Side-chain changes in a nanobody against bacterial dCTP deaminase

The target is the bacterial dUMP-forming dCTP deaminase: MILSGKEIKKQVIKGSIAIDPFSDDQINPNSYNLRLHPDLLVYDNDVLDMREKNSASPLAIPENGLLLEPHKLYLGRTVERTSTDKYVPMLEGRSSVGRLGLFIHITAGFGDIGFDGFWTLEIFCVQPIRIYSGLEICQIFYHTIDGDFDLYRSKKYQSNKGVQPSMLYKDFEK

The starting nanobody, numbered sequentially rather than by an antibody scheme: DVQLVESGGGLVQPGGSLRLSCAASESNYVRGNMAWYRQGPGEQRELVAVIYIKDWTKYADSVKGRFTISRDNAKNMVYLLMSNLRPEDTAVYYCNRPDEEPWGQGTQVTVSS

Computed backbone of the complex, before any changes:
Amino acid sequence: MILSGKEIKKQVIKGSIAIDPFSDDQINPNSYNLRLHPDLLVYDNDVLDMREKNSASPLAIPENGLLLEPHKLYLGRTVERTSTDKYVPMLEGRSSVGRLGLFIHITAGFGDIGFDGFWTLEIFCVQPIRIYSGLEICQIFYHTIDGDFDLYRSKKYQSNKGVQPSMLYKDFEK
Amino acid sequence: DVQLVESGGGLVQPGGSLRLSCAASESNYVRGNMAWYRQGPGEQRELVAVIYIKDWTKYADSVKGRFTISRDNAKNMVYLLMSNLRPEDTAVYYCNRPDEEPWGQGTQVTVSS
Repeated sequence: MILSGKEIKKQVIKGSIAIDPFSDDQINPNSYNLRLHPDLLVYDNDVLDMREKNSASPLAIPENGLLLEPHKLYLGRTVERTSTDKYVPMLEGRSSVGRLGLFIHITAGFGDIGFDGFWTLEIFCVQPIRIYSGLEICQIFYHTIDGDFDLYRSKKYQSNKGVQPSMLYKDFEK
Repeated sequence: DVQLVESGGGLVQPGGSLRLSCAASESNYVRGNMAWYRQGPGEQRELVAVIYIKDWTKYADSVKGRFTISRDNAKNMVYLLMSNLRPEDTAVYYCNRPDEEPWGQGTQVTVSS
């Protein structure tokens, strides 16, 4: 079952869900909007290799906006840090953002229980678009879970304090 | 069933300090999100402090700067260090995972001159 926006707020007040910072203005009927932090990463090379640690460089969104280029991957993160050891967190895009050709690919958007941190966002656009930090770029929603479970244990992305590049190369190490 | 035993309460003068302890019966129980709540006479239970899995903390505005939540995973213990206590802090204090049952008996803190 999915928590309503009112229930999300109730659980934040009770402490079972952390969303920090939290604002009532970001609550939807059955989700909560998350904002884009100004810190981005871009990969340094045009060709990425899944077997390699691909280097990436920081790129900040300035106050007057950043013009994104099509055919380029931008890694961003949410402003909000989230945590829960009770509910399954999930991210989805927003239709108003997608209708401008700005796509957020959230392959890790099906989060594990026990995830604690900022969400990395894979950002791409179909035509040049100016973006601004603080945009409510995606939304989080929470499922109840049935049965016993272990807390989130993956070390690749467990302890992040900022934007994280891919660590897929570690799957090829023996 | 996990058992949670709160201790360290007592009578203290305004401006004083107390350290509350919470012992959990199951190994590794306190590695999850842990919280302290309090309930004053005729009031609903309210969140006081939370310590999250990666040890970041949040506090109710009424206790911020005066209370510190911490834990010792090896001892399976959670703590609440309360300093500069005020009469308004008088309550029964409970520890638990956020919004979980059952609750322990709690420990009484009374701040009175």

All structures and outcomes here are computed, so anything said about binding is a prediction from a modelled interface, not a measurement.

The first round changes Y to D at position 52, in the nanobody's CDR2, and predicted affinity falls sharply. The tyrosine rests against target A18, while the aspartate variant has no reliable modelled pose. A short, charged side chain is probably a poor substitute for a ring covering a small nonpolar residue. The starting design remains the baseline.

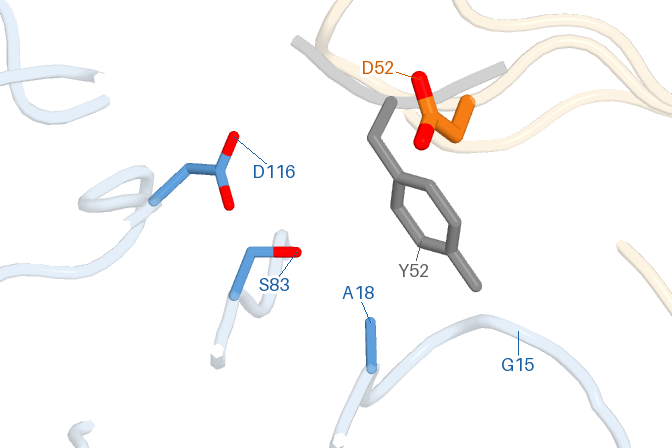
Y to D at position 52 near target G15, A18, S83 and D116, with the old side chain gray, the new one orange and target residues blue. Dashes in these pictures mark polar contacts in a single prediction; the text follows the consensus of the predictions, so the two can differ.

Round two tries W to R at position 56, also in CDR2, and ranks lower. The tryptophan lies across target A18, D20, R81 and D116 and hydrogen-bonds to D116. Arginine could in principle pair with the aspartates, but no dependable pose emerges, which suggests the broad ring matters more.

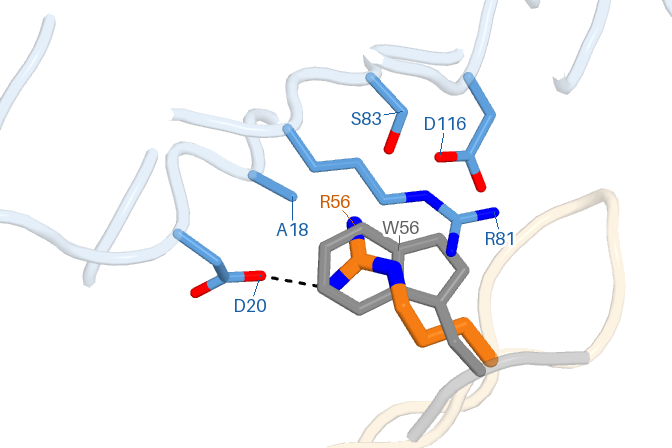
W to R at position 56, with target A18, D20, R81, S83 and D116.

Round three changes P to N at position 98, in CDR3, for a large predicted gain. Proline sits against target G15 and S16. Asparagine touches target S16 and K86, hydrogen-bonds to D85, and uses its backbone to bond to S16. Unlike proline, it offers a backbone NH and a polar side chain, which likely suit this polar patch.

The surroundings adjust too. Binder N33 gains a hydrogen bond to target S83, binder I53 a backbone bond to D116, and binder R97 a salt bridge to D85. Binder K54 leaves target S159, and binder D99 loses its bonds to K86. This design becomes the baseline.

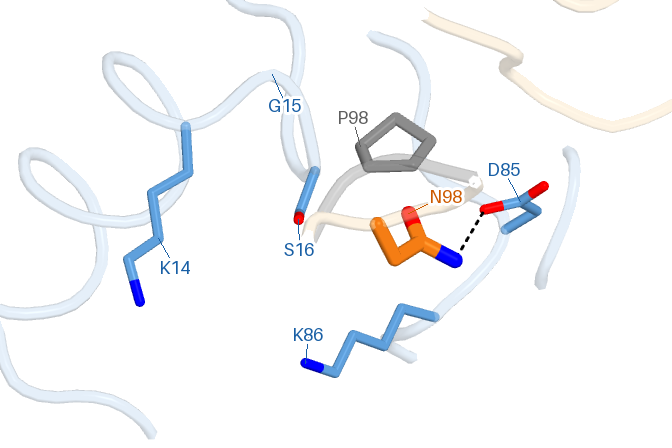
P to N at position 98, with target K14, G15, S16, D85 and K86.

Next comes W to Y at position 56, a predicted loss. In this baseline the tryptophan lies against target R81, F118 and N160. Tyrosine keeps R81 and hydrogen-bonds to D20, but gives up F118 and N160. Binder Y52 now touches target S83, while binder N33 loses its bond there. The new polar contact apparently cannot make up for a smaller ring.

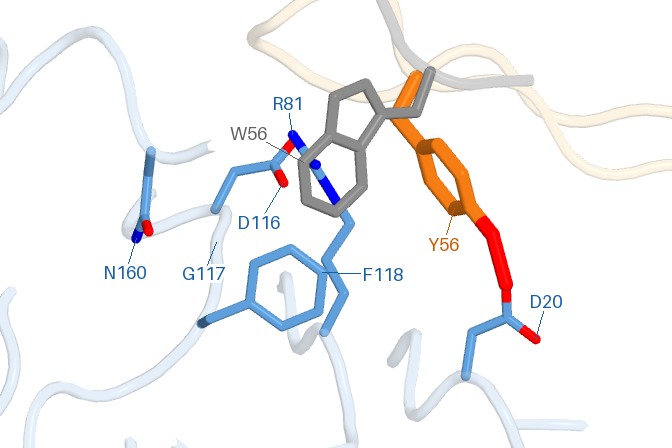
W to Y at position 56, with target D20, R81, D116, G117, F118 and N160.

Round five repeats W to R at position 56, now with N98 present, and ranks far lower. The model cannot place this variant convincingly. Arginine may be a poor neighbor for the like-charged target R81, as well as lacking tryptophan's broad face.

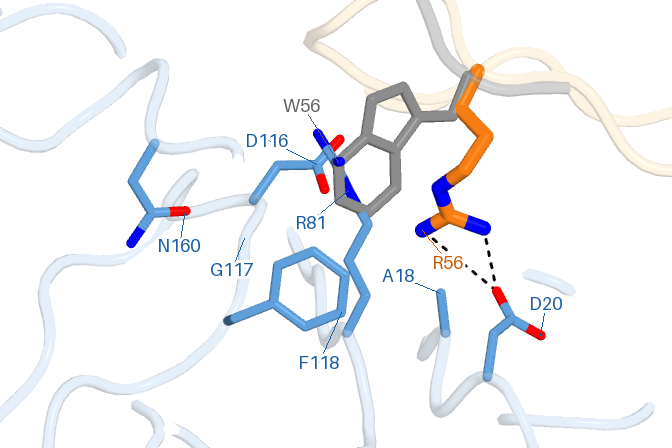
W to R at position 56, with target A18, D20, R81, D116, G117, F118 and N160.

With R to K at position 31, in CDR1, predicted affinity is essentially unchanged. Arginine only grazes target Y152, and lysine makes no consistent contact, so there seems little at stake here. The baseline keeps R31.

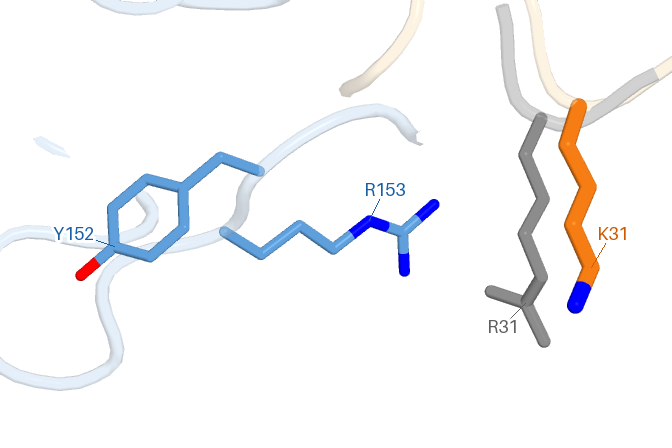
R to K at position 31, with target Y152 and R153.

Round seven changes N to F at position 98, and the predicted loss is large. Asparagine's hydrogen bonds to target S16 and D85 give way to an uncertain pose. Phenylalanine's ring cannot bond to D85 and may be too bulky for the site.

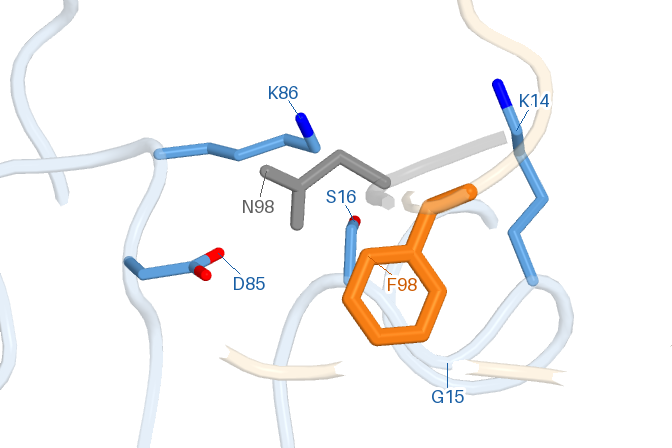
N to F at position 98, with target K14, G15, S16, D85 and K86.

N to L at position 98 also ranks far lower, again without a trustworthy pose. Leucine is close to asparagine in size and has a backbone NH, so the polar amide is probably what counts beside target D85 and K86.

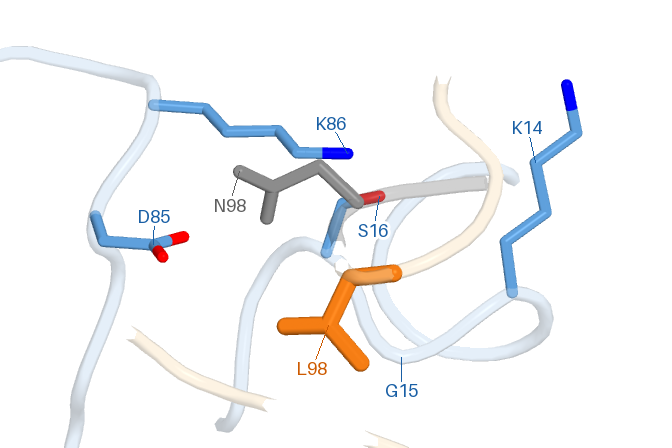
N to L at position 98, with target K14, G15, S16, D85 and K86.

In round nine, N to M at position 33, in CDR1, ranks about level with the baseline. Methionine keeps the backbone hydrogen bond to target D85 and trades asparagine's bond to S83 for contact with G15. Binder Y52 adds a bond to the target G15 backbone and touches S83. These exchanges seem to cancel, and N33 stays.

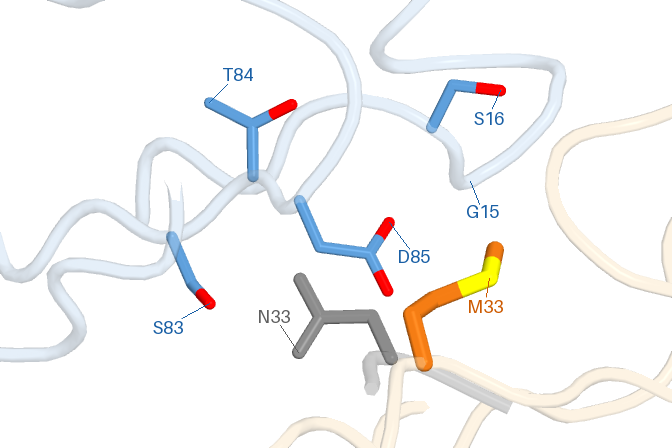
N to M at position 33, with target G15, S16, S83, T84 and D85.

Round ten tries Y to L at position 52, and predicted affinity falls steeply. Leucine still touches target A18, but binder I53 loses its backbone bond to D116 and binder E100 its contact with K86. The local contact does not explain the drop; perhaps tyrosine helps set how the whole nanobody sits.

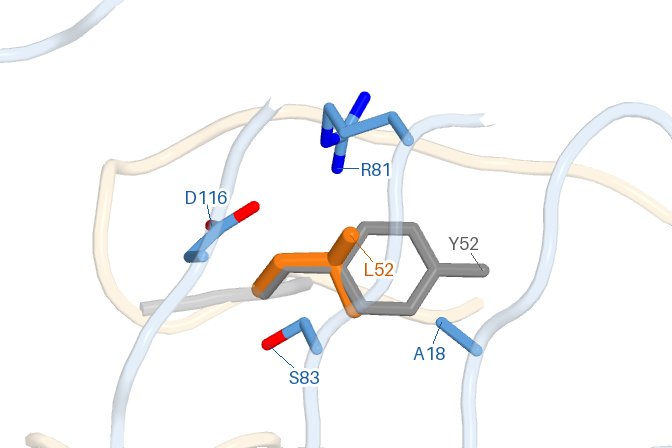
Y to L at position 52, with target A18, R81, S83 and D116.

Changing N to D at position 33 gives a predicted loss. Aspartate keeps the backbone bond to target D85 and also bonds to that residue's backbone, but it drops S83 and brings two negative charges close together. Binder L47 picks up target K14, while binder I53 loses its bond to D116. Charge repulsion plausibly outweighs the added contacts.

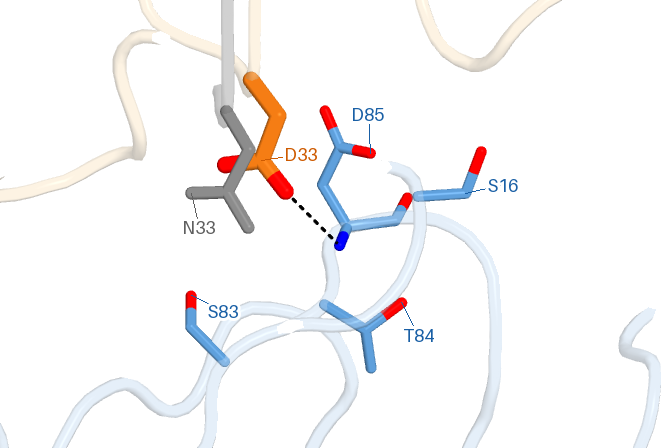
N to D at position 33, with target S16, S83, T84 and D85.

Round twelve changes N to T at position 33, and predicted affinity rises. The backbone bond to target D85 stays, and the side-chain hydrogen bond moves from S83 to D85. A short, neutral hydroxyl is a natural partner for aspartate. Binder L47 also meets target K14, binder Y52 bonds to the G15 backbone, and binder W56 reaches S83. The baseline now carries T33 and N98.

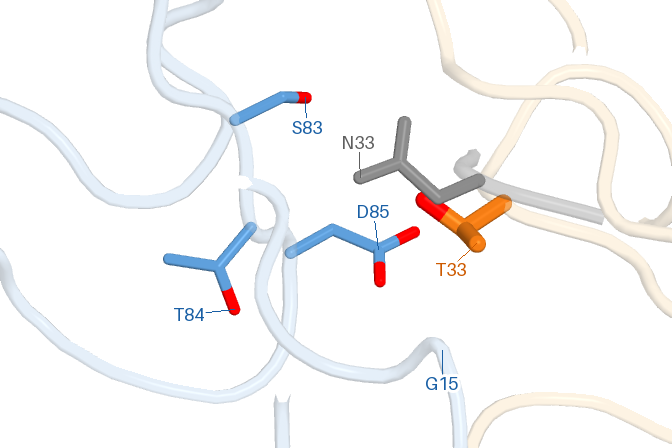
N to T at position 33, with target G15, S83, T84 and D85.

W to H at position 56 ranks lower. Tryptophan here spans target A18, D20, R81, S83 and D116, with a hydrogen bond to D116. Histidine bonds to D20 and touches R81 but leaves the rest. As with tyrosine, reduced coverage is the likely cost.

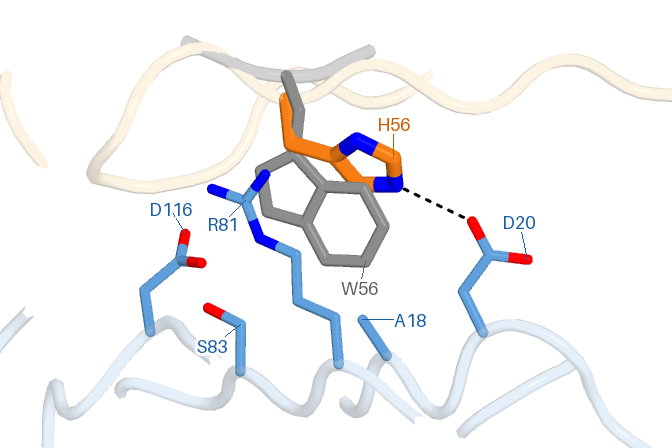
W to H at position 56, with target A18, D20, R81, S83 and D116.

Round fourteen changes T to E at position 33, for a large predicted loss. Threonine bonds to target D85 through backbone and side chain, whereas the glutamate variant finds no convincing placement. Repulsion from D85 would fit the earlier aspartate result.

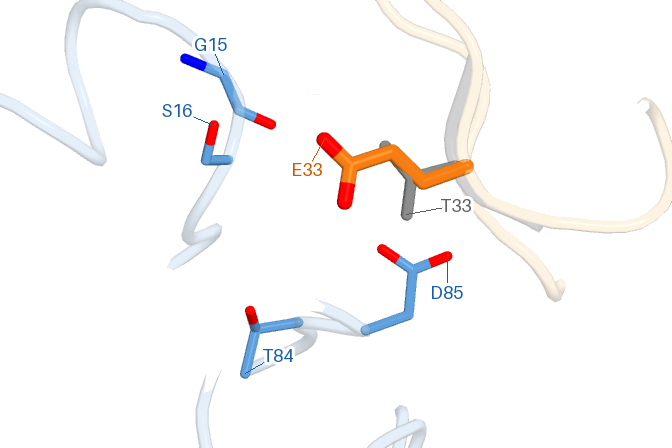
T to E at position 33, with the variant laid onto the earlier design's pose beside target G15, S16, T84 and D85.

With T to R at position 33, predicted affinity drops sharply and the pose is unreliable. Opposite charge to target D85 is evidently not enough. Arginine's large charged tip may be hard to fit where threonine bonds at close range.

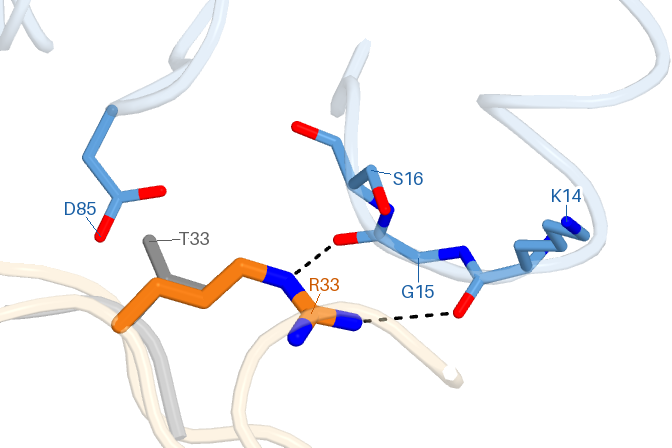
T to R at position 33, with target K14, G15, S16 and D85.

Round sixteen, T to Y at position 33, ranks far lower, with no credible pose. Tyrosine has a hydroxyl too, but at the far end of a rigid ring. Since flexible methionine was tolerated, shape may matter more than length alone.

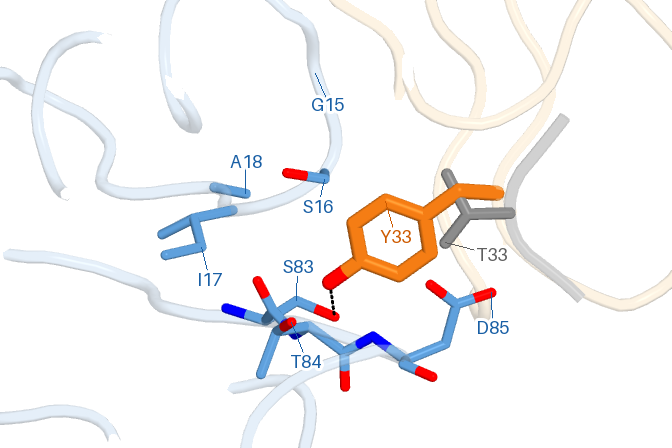
T to Y at position 33, with target G15, S16, I17, A18, S83, T84 and D85.

Changing I to V at position 53, in CDR2, brings a predicted gain. Isoleucine touches target D85 and G114, valine keeps only D85, and binder W56 loses its hydrogen bond and contact with target D116. The contacts do not explain the improvement, though a smaller side chain may simply fit more easily. V53 joins the baseline.

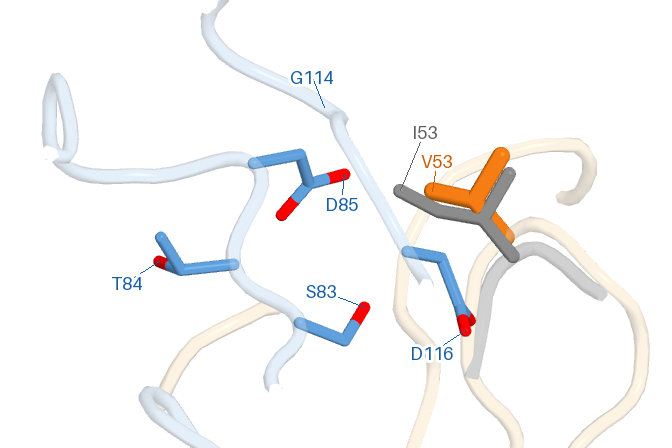
I to V at position 53, with target S83, T84, D85, G114 and D116.

Round eighteen changes T to A at position 33, and predicted affinity falls. Alanine retains the backbone bond to target D85 but has no hydroxyl for the side-chain bond. That suggests threonine contributes more than compactness, and it stays.

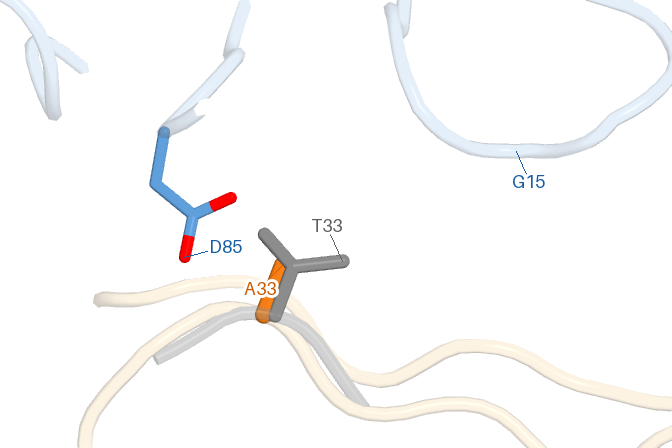
T to A at position 33, with target G15 and D85.

The best design overall comes from round seventeen and combines N to T at position 33, I to V at position 53 and P to N at position 98. It ranks far higher than the start, with a confidently predicted interface.

Its sequence is: DVQLVESGGGLVQPGGSLRLSCAASESNYVRGTMAWYRQGPGEQRELVAVIYVKDWTKYADSVKGRFTISRDNAKNMVYLLMSNLRPEDTAVYYCNRNDEEPWGQGTQVTVSS

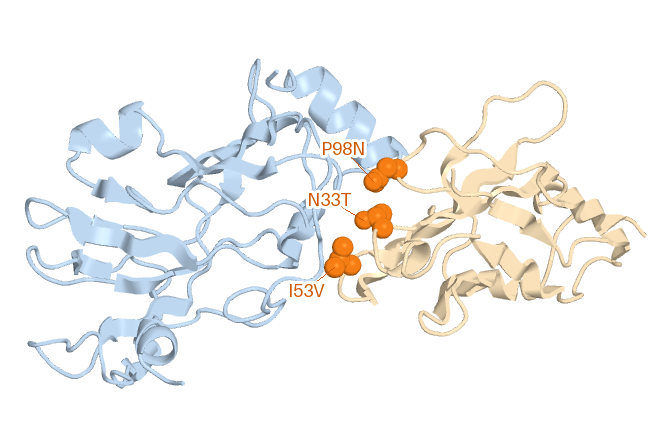
The final complex, with the target pale blue, the binder pale orange and the side chains that differ from the start as orange spheres.

For this target, the predictions favor compact, neutral hydrogen-bonding side chains around its D85: threonine at binder position 33, and asparagine at 98, which also engages target S16 and K86. In CDR2 they favor broad aromatics, with Y52 over target G15, A18 and S83, and W56 across A18, D20 and R81 through S83. Valine is preferred to isoleucine at binder position 53.

Charged binder residues add modelled salt bridges, K58 to target D20, D99 to K14 and E100 to K86. Binder Y37 and L47 also meet target K14, and binder K54 lies against D116 and Q158, near the like-charged K155. None of these positions was varied, so their importance is untested.

The predictions argue against charge or an aromatic ring at binder position 33, nonpolar side chains at 98, leucine or aspartate at 52, and smaller rings or arginine at 56.